Engineering a nanobody against the transcriptional repressor NrdR

The target is the transcriptional repressor NrdR: MKCPSCQHNGTRVLDSRPVDDGKSIRRRRECESCHYRFTTFEKVEETPLIVVKKEGVREEFSREKMLRGLIKACEKRPVSLKTLEDMCFDIEKELRNQGCSEVKSELVGEMVMDRLAKIDEVAYVRFASVYRQFKDINVFIDELKDLIKKER

The starting nanobody, numbered sequentially along its chain, is: DVQLVESGGGSVQAGGSLRLSCAASGKLSSIKLLGWFRQAPGKEREGVAAGSRLFDSTYYADSVKGRFTVSLDNAENTVYLQMNSLKPEDTALYYCAAIKKYSAFPLRPEEVDYWGQGTQVTVSS

Structure prediction before any mutation:
């Protein structure tokens, strides 16, 4: 590693410890040439996940933005915040595991809809009605029939 | 319990067009996507195009964007692939696929729940 003071390529680690709930490793380093001491942090690199909207507009995927939308859709429904947080985490995890750096906003909406249908049918209908990209009401009705059977 | 039957394959010269059809039958209420994969000789099966049964969303591999169009007729439970401006590298065995969950495109073969038998498309130079 290059020394930030003298630009020498060579440092030694004096101390290492996990920080930030184990998400990062804090290291104290000393330059082998000028003996300047400095701190580095090691963390898992996460590339931004980009959501591409229908108009071609690109924005970074935000789990918090998705959660806020779900809380609003589930207002006055018997759906816990924990359930919605877990859904957002699982959707982000699945998207990242597919190895794609960009995803269509339609896919994200479809993944939300699919999971919400299994959690609360009224919240699902509320979300679906705002989504407005419905092309076939008969397929939607069939999905609701399956959802109602499972809740029994 | 889902059956998929492809048709419409054949031979065509480069620059030509073909239209594939896949009739789906059986228990379709759990199927989210209907689409097409292809396998060229010596290569792995790859996702080509798919459409959502519930929404108006369509998905394409980069290699076919602008040339291929997927469409669904839910009344007939049929998915179509219109293939225009065909190239010799489009030569492959084309499979209809039914998928129970939404995933980012290109879809992997492991994500497909039901396969058709395949229909051959041959594009000569």
């Amino acid at each position: 590693m290059k020394c930030p003071s003298c630009q020498h390529n060579g440092t030694r680690v004096l101390d290492s410890r996990p920080v930030d709930d184990g998400k990062s490793i804090r290291r104290r380093r000393e330059c082998e040439s000028c003996h300047y001491r400095f701190t580095t942090f090691e963390k898992v690199e996460e590339t931004p996940l980009i959501v591409v909207k229908k108009e071609g507009v690109r924005e970074e995927f935000s789990r918090e933005k998705m959660l806020r939308g779900l809380i609003k859709a589930c207002e006055k429904r018997p759906v816990s915040l924990k359930t919605l947080e877990d859904m957002c985490f699982d959707i982000e995890k699945e998207l990242r595991n597919q190895g794609c750096s960009e995803v269509k906003s339609e896919l994200v909406g479809e993944m939300v809809m699919d999971r919400l249908a299994k959690i609360d049918e009224v919240a699902y209908v509320r979300f679906a009605s705002v989504y407005r990209q419905f092309k076939d009401i008969n397929v939607f009705i069939d999905e609701l029939k399956d959802l109602i059977k499972k809740e029994r | 319990d889902v059956q998929l039957v492809e048709s419409g394959g054949g031979s065509v010269q480069a620059g030509g067009s073909l239209r594939l059809s896949c009739a789906a039958s059986g228990k379709l209420s759990s199927i989210k996507l209907l689409g097409w994969f292809r396998q060229a000789p010596g290569k792995e099966r790859e996702g080509v195009a798919a459409g959502s049964r519930l929404f108006d969303s369509t998905y394409y591999a980069d290699s076919v964007k602008g040339r291929f169009t997927v469409s669904l007729d839910n009344a007939e439970n049929t998915v179509y692939l219109q293939m225009n401006s065909l190239k010799p590298e489009d030569t492959a065995l084309y499979y209809c696929a039914a998928i129970k969950k939404y995933s980012a495109f290109p879809l992997r073969p492991e994500e497909v729940d039901y396969w058709g038998q395949g229909t051959q498309v041959t594009v000569s130079s």

Every structure and every effect on binding described here is a computational prediction, and none has been measured.

The first step makes three replacements in the nanobody: Phe55Arg in CDR2, and Tyr102Arg and Ala104Leu in CDR3. Phe55 lies against the target's Glu110, Met113, Tyr131, Gln133 and Phe134, Tyr102 against its Glu110 and Asp114, and Ala104 against its Gln98. Predicted affinity falls, and the starting design remains the current lead. The variant cannot be placed reliably on NrdR. Arginine might seem suited to the nearby acids, but it probably cannot make up for the lost aromatic rings, although the three effects cannot be separated.

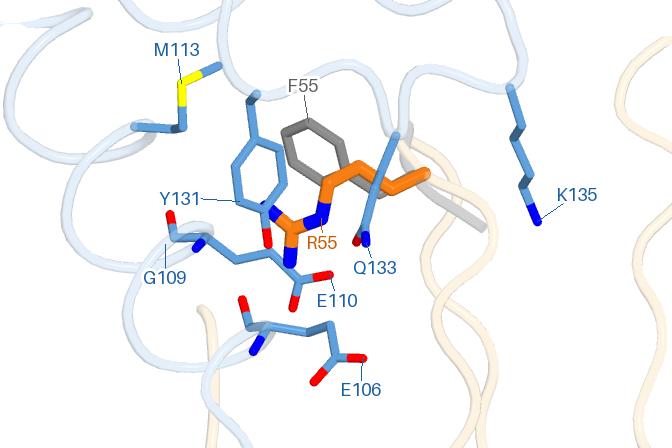
Phe55Arg is overlaid on the earlier pose, with the old side chain in gray, the new one in orange and target residues, including Glu110, Met113 and Tyr131, in blue. Dashes in these pictures mark polar contacts in a single prediction; the text follows the consensus of the predictions, so the two can differ.

The next step pairs Ser52Lys in CDR2 with Tyr102Ala. Ser52 has a backbone hydrogen bond with the target's Lys135, while Tyr102 covers its Glu110 and Asp114. The pair is predicted to weaken binding and is dropped. No dependable complex emerges. Lysine may crowd a small site, alanine may leave a gap where the ring was, or both.

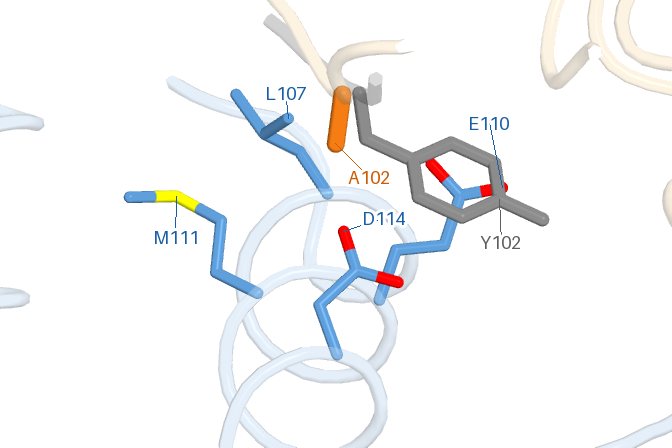
Tyr102Ala is shown with target residues Leu107, Glu110, Met111 and Asp114.

Leu54Gln changes a CDR2 residue that nestles among the target's Phe134, Val139 and Phe140 and forms a main-chain hydrogen bond with its Lys135. This replacement is computed to be unfavorable, so leucine stays. The variant's position is uncertain, but the likely cause is that a polar amide gives up its bonds to water on entering a hydrophobic patch and gains little in return.

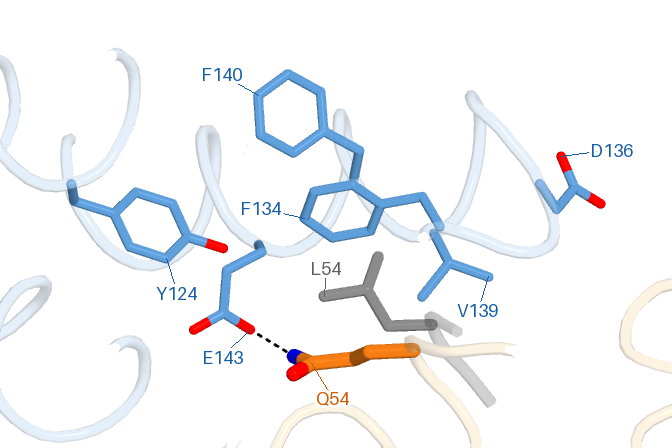
Leu54Gln is shown among target residues including Phe134, Val139 and Phe140.

Arg53Gln and Tyr59Leu in CDR2 come together with Ala104Met. Arg53 rests on the target's Val139, Tyr59 touches its Lys104 and hydrogen bonds to its Glu110, and Ala104 sits against its Gln98. Predicted binding is reduced, and none is kept. Without a trustworthy model of the complex, the contacts cannot show which replacement is responsible.

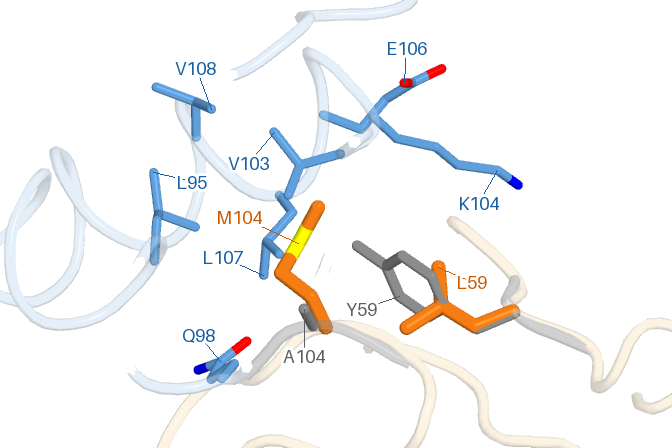
Ala104Met and Tyr59Leu are overlaid on the earlier pose near target residues Gln98, Lys104 and Leu107.

The following step makes Lys101Arg and Pro106Ser in CDR3. Lys101 forms a salt bridge with the target's Glu94, whereas Pro106 has no lasting contact with NrdR. Predicted affinity rises, and this variant becomes the current lead. Arg101 bridges to both Glu94 and Asp114 of the target, while Ser106 still has no regular partner. The neighboring Tyr102 gains packing against the target's Met113, a hydrogen bond to its Tyr124 and a backbone hydrogen bond with its Asp114. In exchange, the nanobody's Phe55 leaves target Glu110, and its Thr58 and Tyr59 leave target Lys104. The broad guanidinium group of arginine plausibly spans the two acids better than lysine can, though removing proline may also let the loop settle differently.

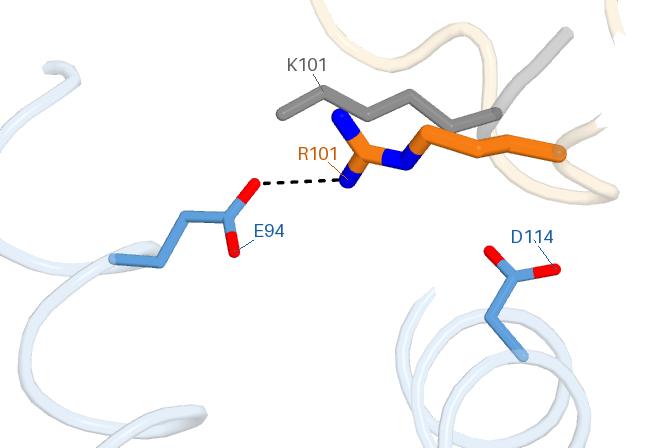
Lys101Arg is shown with target residues Glu94 and Asp114.

Tyr102Phe removes just a hydroxyl group. In the current lead, Tyr102 lies across the target's Glu110, Met113, Asp114 and Tyr124 and hydrogen bonds to its Tyr124 and Glu143. The replacement is predicted to strengthen binding and is carried forward. Phe102 keeps the same packing partners and the backbone bond with Asp114, giving up the side-chain hydrogen bonds. Those bonds perhaps fail to repay the cost of taking the hydroxyl out of water, a reminder that a hydrogen bond at an interface is not always a net gain.

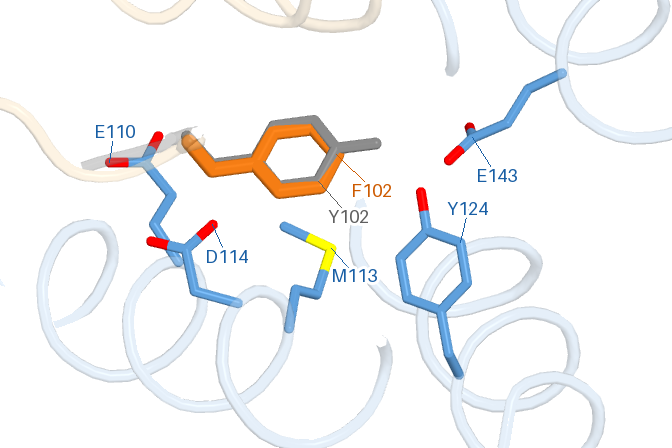
Tyr102Phe is shown with target residues Glu110, Met113, Asp114, Tyr124 and Glu143.

Phe102Ser puts a small polar side chain in place of the ring that contacts the target's Glu110, Met113, Asp114 and Tyr124. Predicted affinity falls sharply, and Phe102 is retained. The nanobody no longer has a well-defined place on the target. Together with the preceding step, this suggests that the ring's broad nonpolar surface is what matters here.

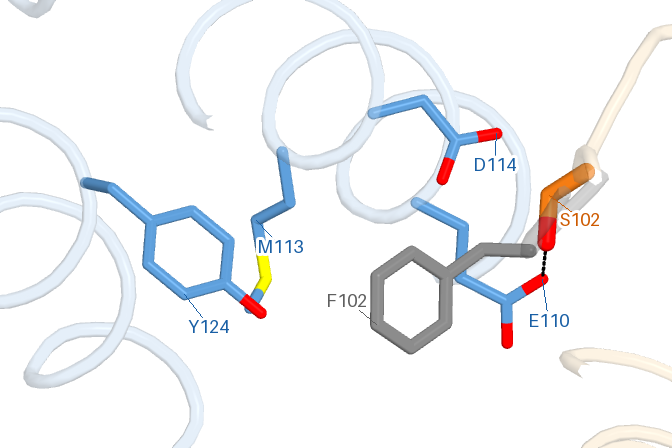
Phe102Ser is shown with target residues Glu110, Met113, Asp114 and Tyr124.

Leu28Ile alters a CDR1 residue that makes no consistent contact with NrdR. Predicted binding is essentially unchanged, and the current lead keeps leucine. Isoleucine does not engage the target either, which probably explains why the exchange matters so little.

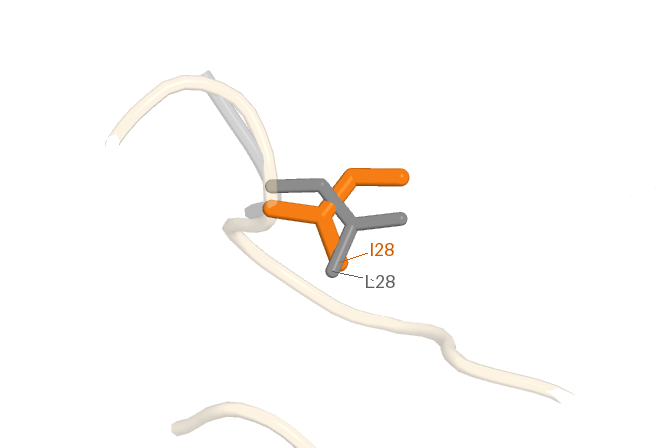
Leu28Ile is shown with no target residue near enough to be drawn.

Ser103Gly removes a CDR3 side chain that touches the target's Glu110 and hydrogen bonds to its Asp114. The variant underperforms in silico and is set aside. Glycine preserves only a backbone bond with Asp114, and the adjacent Phe102 loses contact with target Tyr124. Serine seems both to supply a useful hydrogen bond and to steady its neighbor, which flexible glycine may do less well.

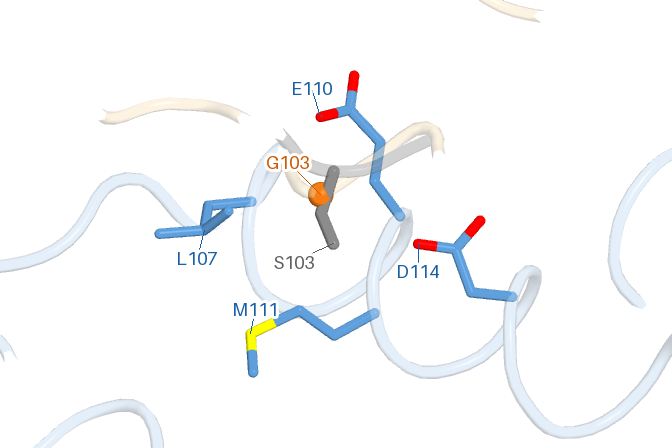
Ser103Gly is shown with target residues Leu107, Glu110, Met111 and Asp114.

Another step combines Leu54Ile in CDR2 with Phe105Leu and Ser106Arg in CDR3. Leu54 occupies the target's Phe134, Val139 and Phe140 patch, Phe105 lies against its Glu94, Gln98, Leu107 and Met111, and Ser106 has no stable partner. The combination is computed to be favorable and becomes the current lead. Ile54 holds the same patch and adds a main-chain hydrogen bond with target Asp136. Leu105 only grazes target Glu110, while Arg106 forms a salt bridge with it. Elsewhere, the nanobody's Lys32 gains packing against target Glu143 and its Phe55 against target Ala128, while its Asp56 loses a salt bridge to target Lys54 and its Ser57 a hydrogen bond to Glu110. The new charge pair and a closer CDR2 fit may outweigh the lost Phe105 contacts, but no single replacement can be credited.

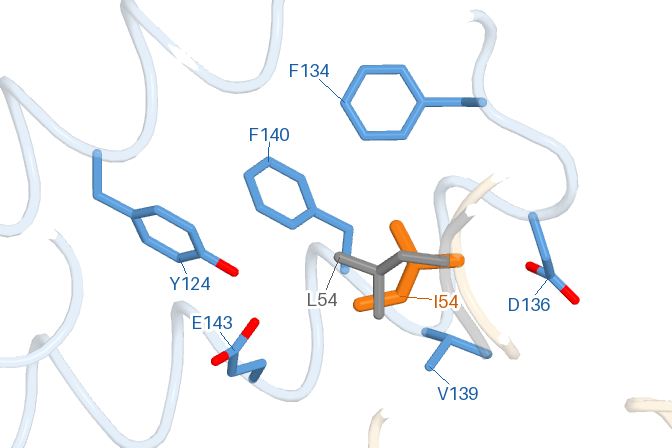
Leu54Ile is shown among target residues including Phe134, Asp136, Val139 and Phe140.

Ser52Arg and Ser103Val follow. Ser52 has its backbone bond with target Lys135, and Ser103 now touches the target's Glu110 and Met111 while hydrogen bonding to its Asp114. Predicted binding is greatly reduced, so both serines stay. Arg52 gains a salt bridge with Glu110, but the Lys135 bond disappears and Val103 merely brushes Glu110 and Asp114. The nanobody's Phe55 also slips off target Ala128 and Arg132, and its Lys32 loses packing against target Glu143. An added salt bridge apparently cannot compensate when larger side chains disturb the surrounding fit.

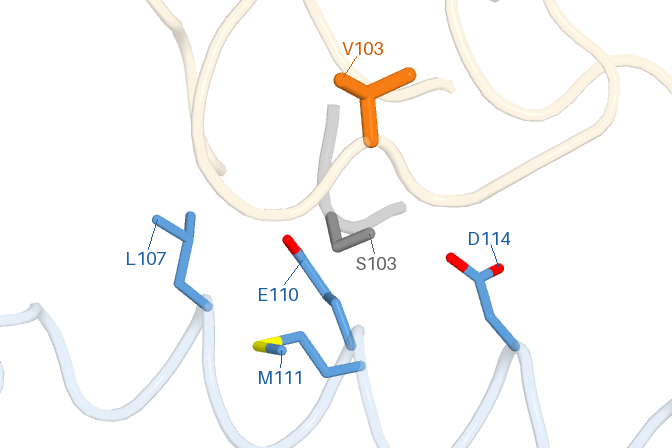
Ser103Val is shown with target residues Leu107, Glu110, Met111 and Asp114.

The next step makes Phe55Trp, Phe102Asn and Ser103Tyr. Phe55 sits among the target's Met113, Ala128, Tyr131, Arg132 and Phe134, while Phe102 and Ser103 cover the target helix from Glu110 to Asp114. The variant underperforms by a wide margin in silico and is discarded. Trp55 keeps most of those neighbors but loses Ala128, and Asn102 touches only Glu110. Tyr103 reaches target Glu94 and Leu107 but gives up the hydrogen bonds to Asp114, and Ser52 loses its bond with target Lys135. Given the Phe102Ser result, the missing ring at position 102 is a likely contributor, though it is not isolated here.

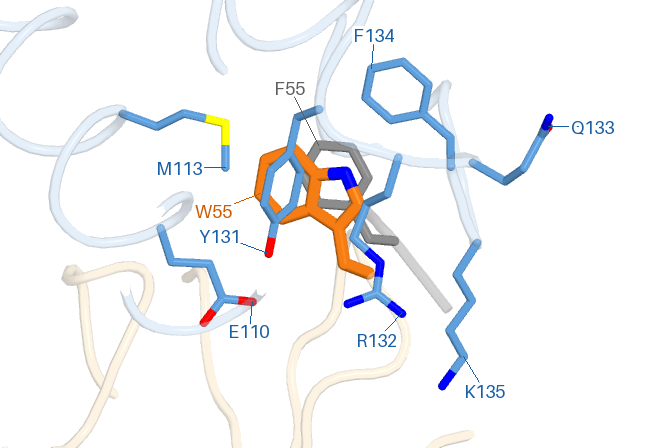
Phe55Trp is shown among target residues including Met113, Tyr131, Arg132 and Phe134.

Phe55Ile and Asp56Leu in CDR2 are then joined by Arg108Ile in CDR3. Phe55 fills its site beside the target's Met113 and Tyr131, Asp56 forms a salt bridge with target Arg132, and Arg108 has only glancing contact with target Gln98. The set is predicted to weaken binding severely and is not adopted. No reliable binding geometry is found. Losing a flat ring and the adjacent charge pair may undermine the hold of CDR2.

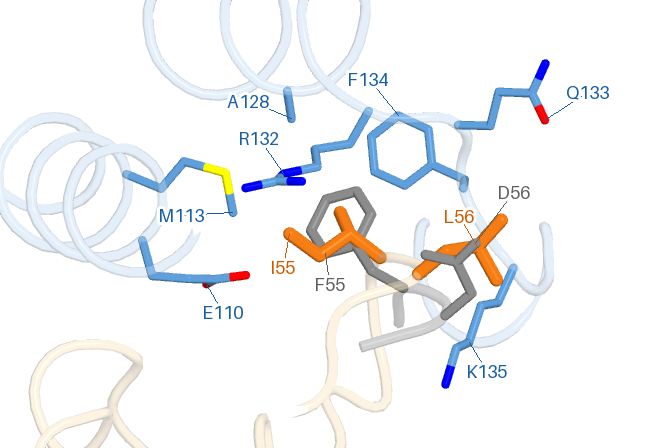
Phe55Ile and Asp56Leu are shown near target residues Met113, Ala128, Arg132 and Phe134.

Phe102Pro returns to the ring that spans the target's Glu110, Met113, Asp114 and Tyr124, at a residue that also has a backbone bond with Asp114. The replacement is computed to be strongly unfavorable, and the current lead stands. The new contacts cannot be assigned with confidence. Proline lacks both the aromatic surface and a backbone amide hydrogen, and it restricts loop shape, so any of these could contribute.

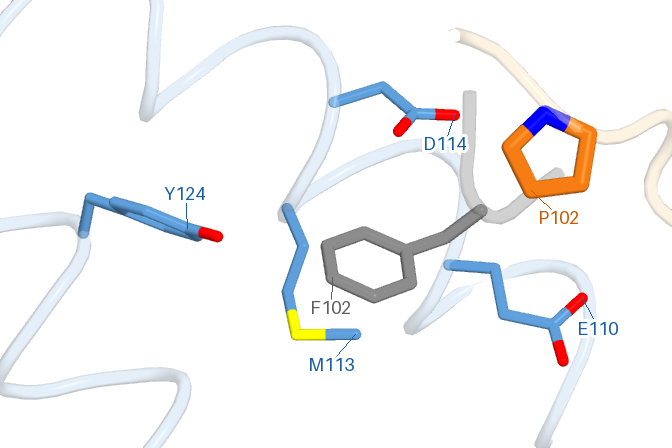
Phe102Pro is overlaid on the earlier pose with target residues Glu110, Met113, Asp114 and Tyr124.

Ser52Trp and Phe55Gln alter the serine bonded to target Lys135 and the ring lodged among the target's Met113, Ala128, Tyr131, Arg132 and Phe134. Predicted affinity falls steeply, and neither is kept. The arrangement of the complex is unresolved. Tryptophan may be too bulky for position 52 and glutamine too polar for position 55, but their shares are unknown.

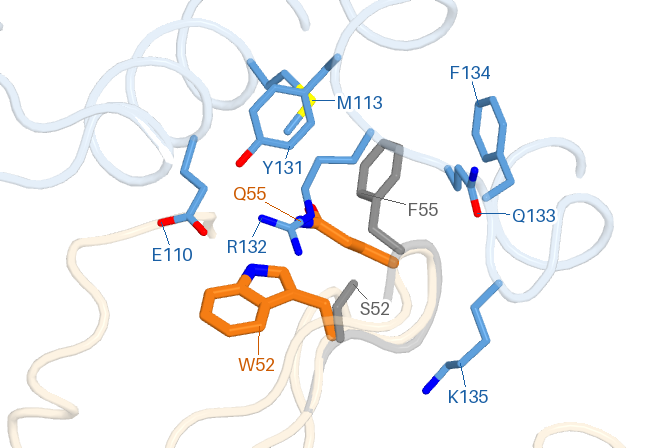
Phe55Gln and Ser52Trp are overlaid on the earlier pose near target residues Met113, Tyr131, Phe134 and Lys135.

The best design carries Leu54Ile, Lys101Arg, Tyr102Phe, Phe105Leu and Pro106Arg, the last by way of serine. Its predicted binding is far better than that of the starting nanobody, and its interface is modelled with moderate confidence.

Its sequence is: DVQLVESGGGSVQAGGSLRLSCAASGKLSSIKLLGWFRQAPGKEREGVAAGSRIFDSTYYADSVKGRFTVSLDNAENTVYLQMNSLKPEDTALYYCAAIKRFSALRLRPEEVDYWGQGTQVTVSS

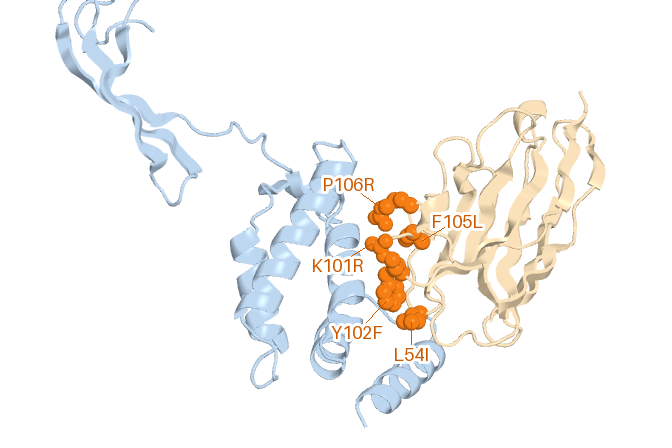
The final complex is shown with NrdR in pale blue, the nanobody in pale orange and the side chains that differ from the start as orange spheres.

The predictions favor a binder that offers NrdR hydrophobic anchors bordered by complementary charges. Position 54 suits an aliphatic side chain, isoleucine or leucine, against the target's Phe134, Val139 and Phe140. Position 102 does best with phenylalanine against the target's Met113 and Tyr124. Phenylalanine also appears preferred at 55, and serine at 52, although both positions change only alongside other replacements. Serine at 103 supplies a small hydrogen-bonding partner for target Asp114. Around these, the binder's Arg101, Arg106 and Lys32 meet the target's acidic Glu94, Asp114, Glu110 and Glu143, and its Asp56 meets target Arg132. The predictions argue against making the anchors polar, removing their aromatic rings, placing glycine at 103 or proline at 102, and adding bulk or charge at the expense of existing packing.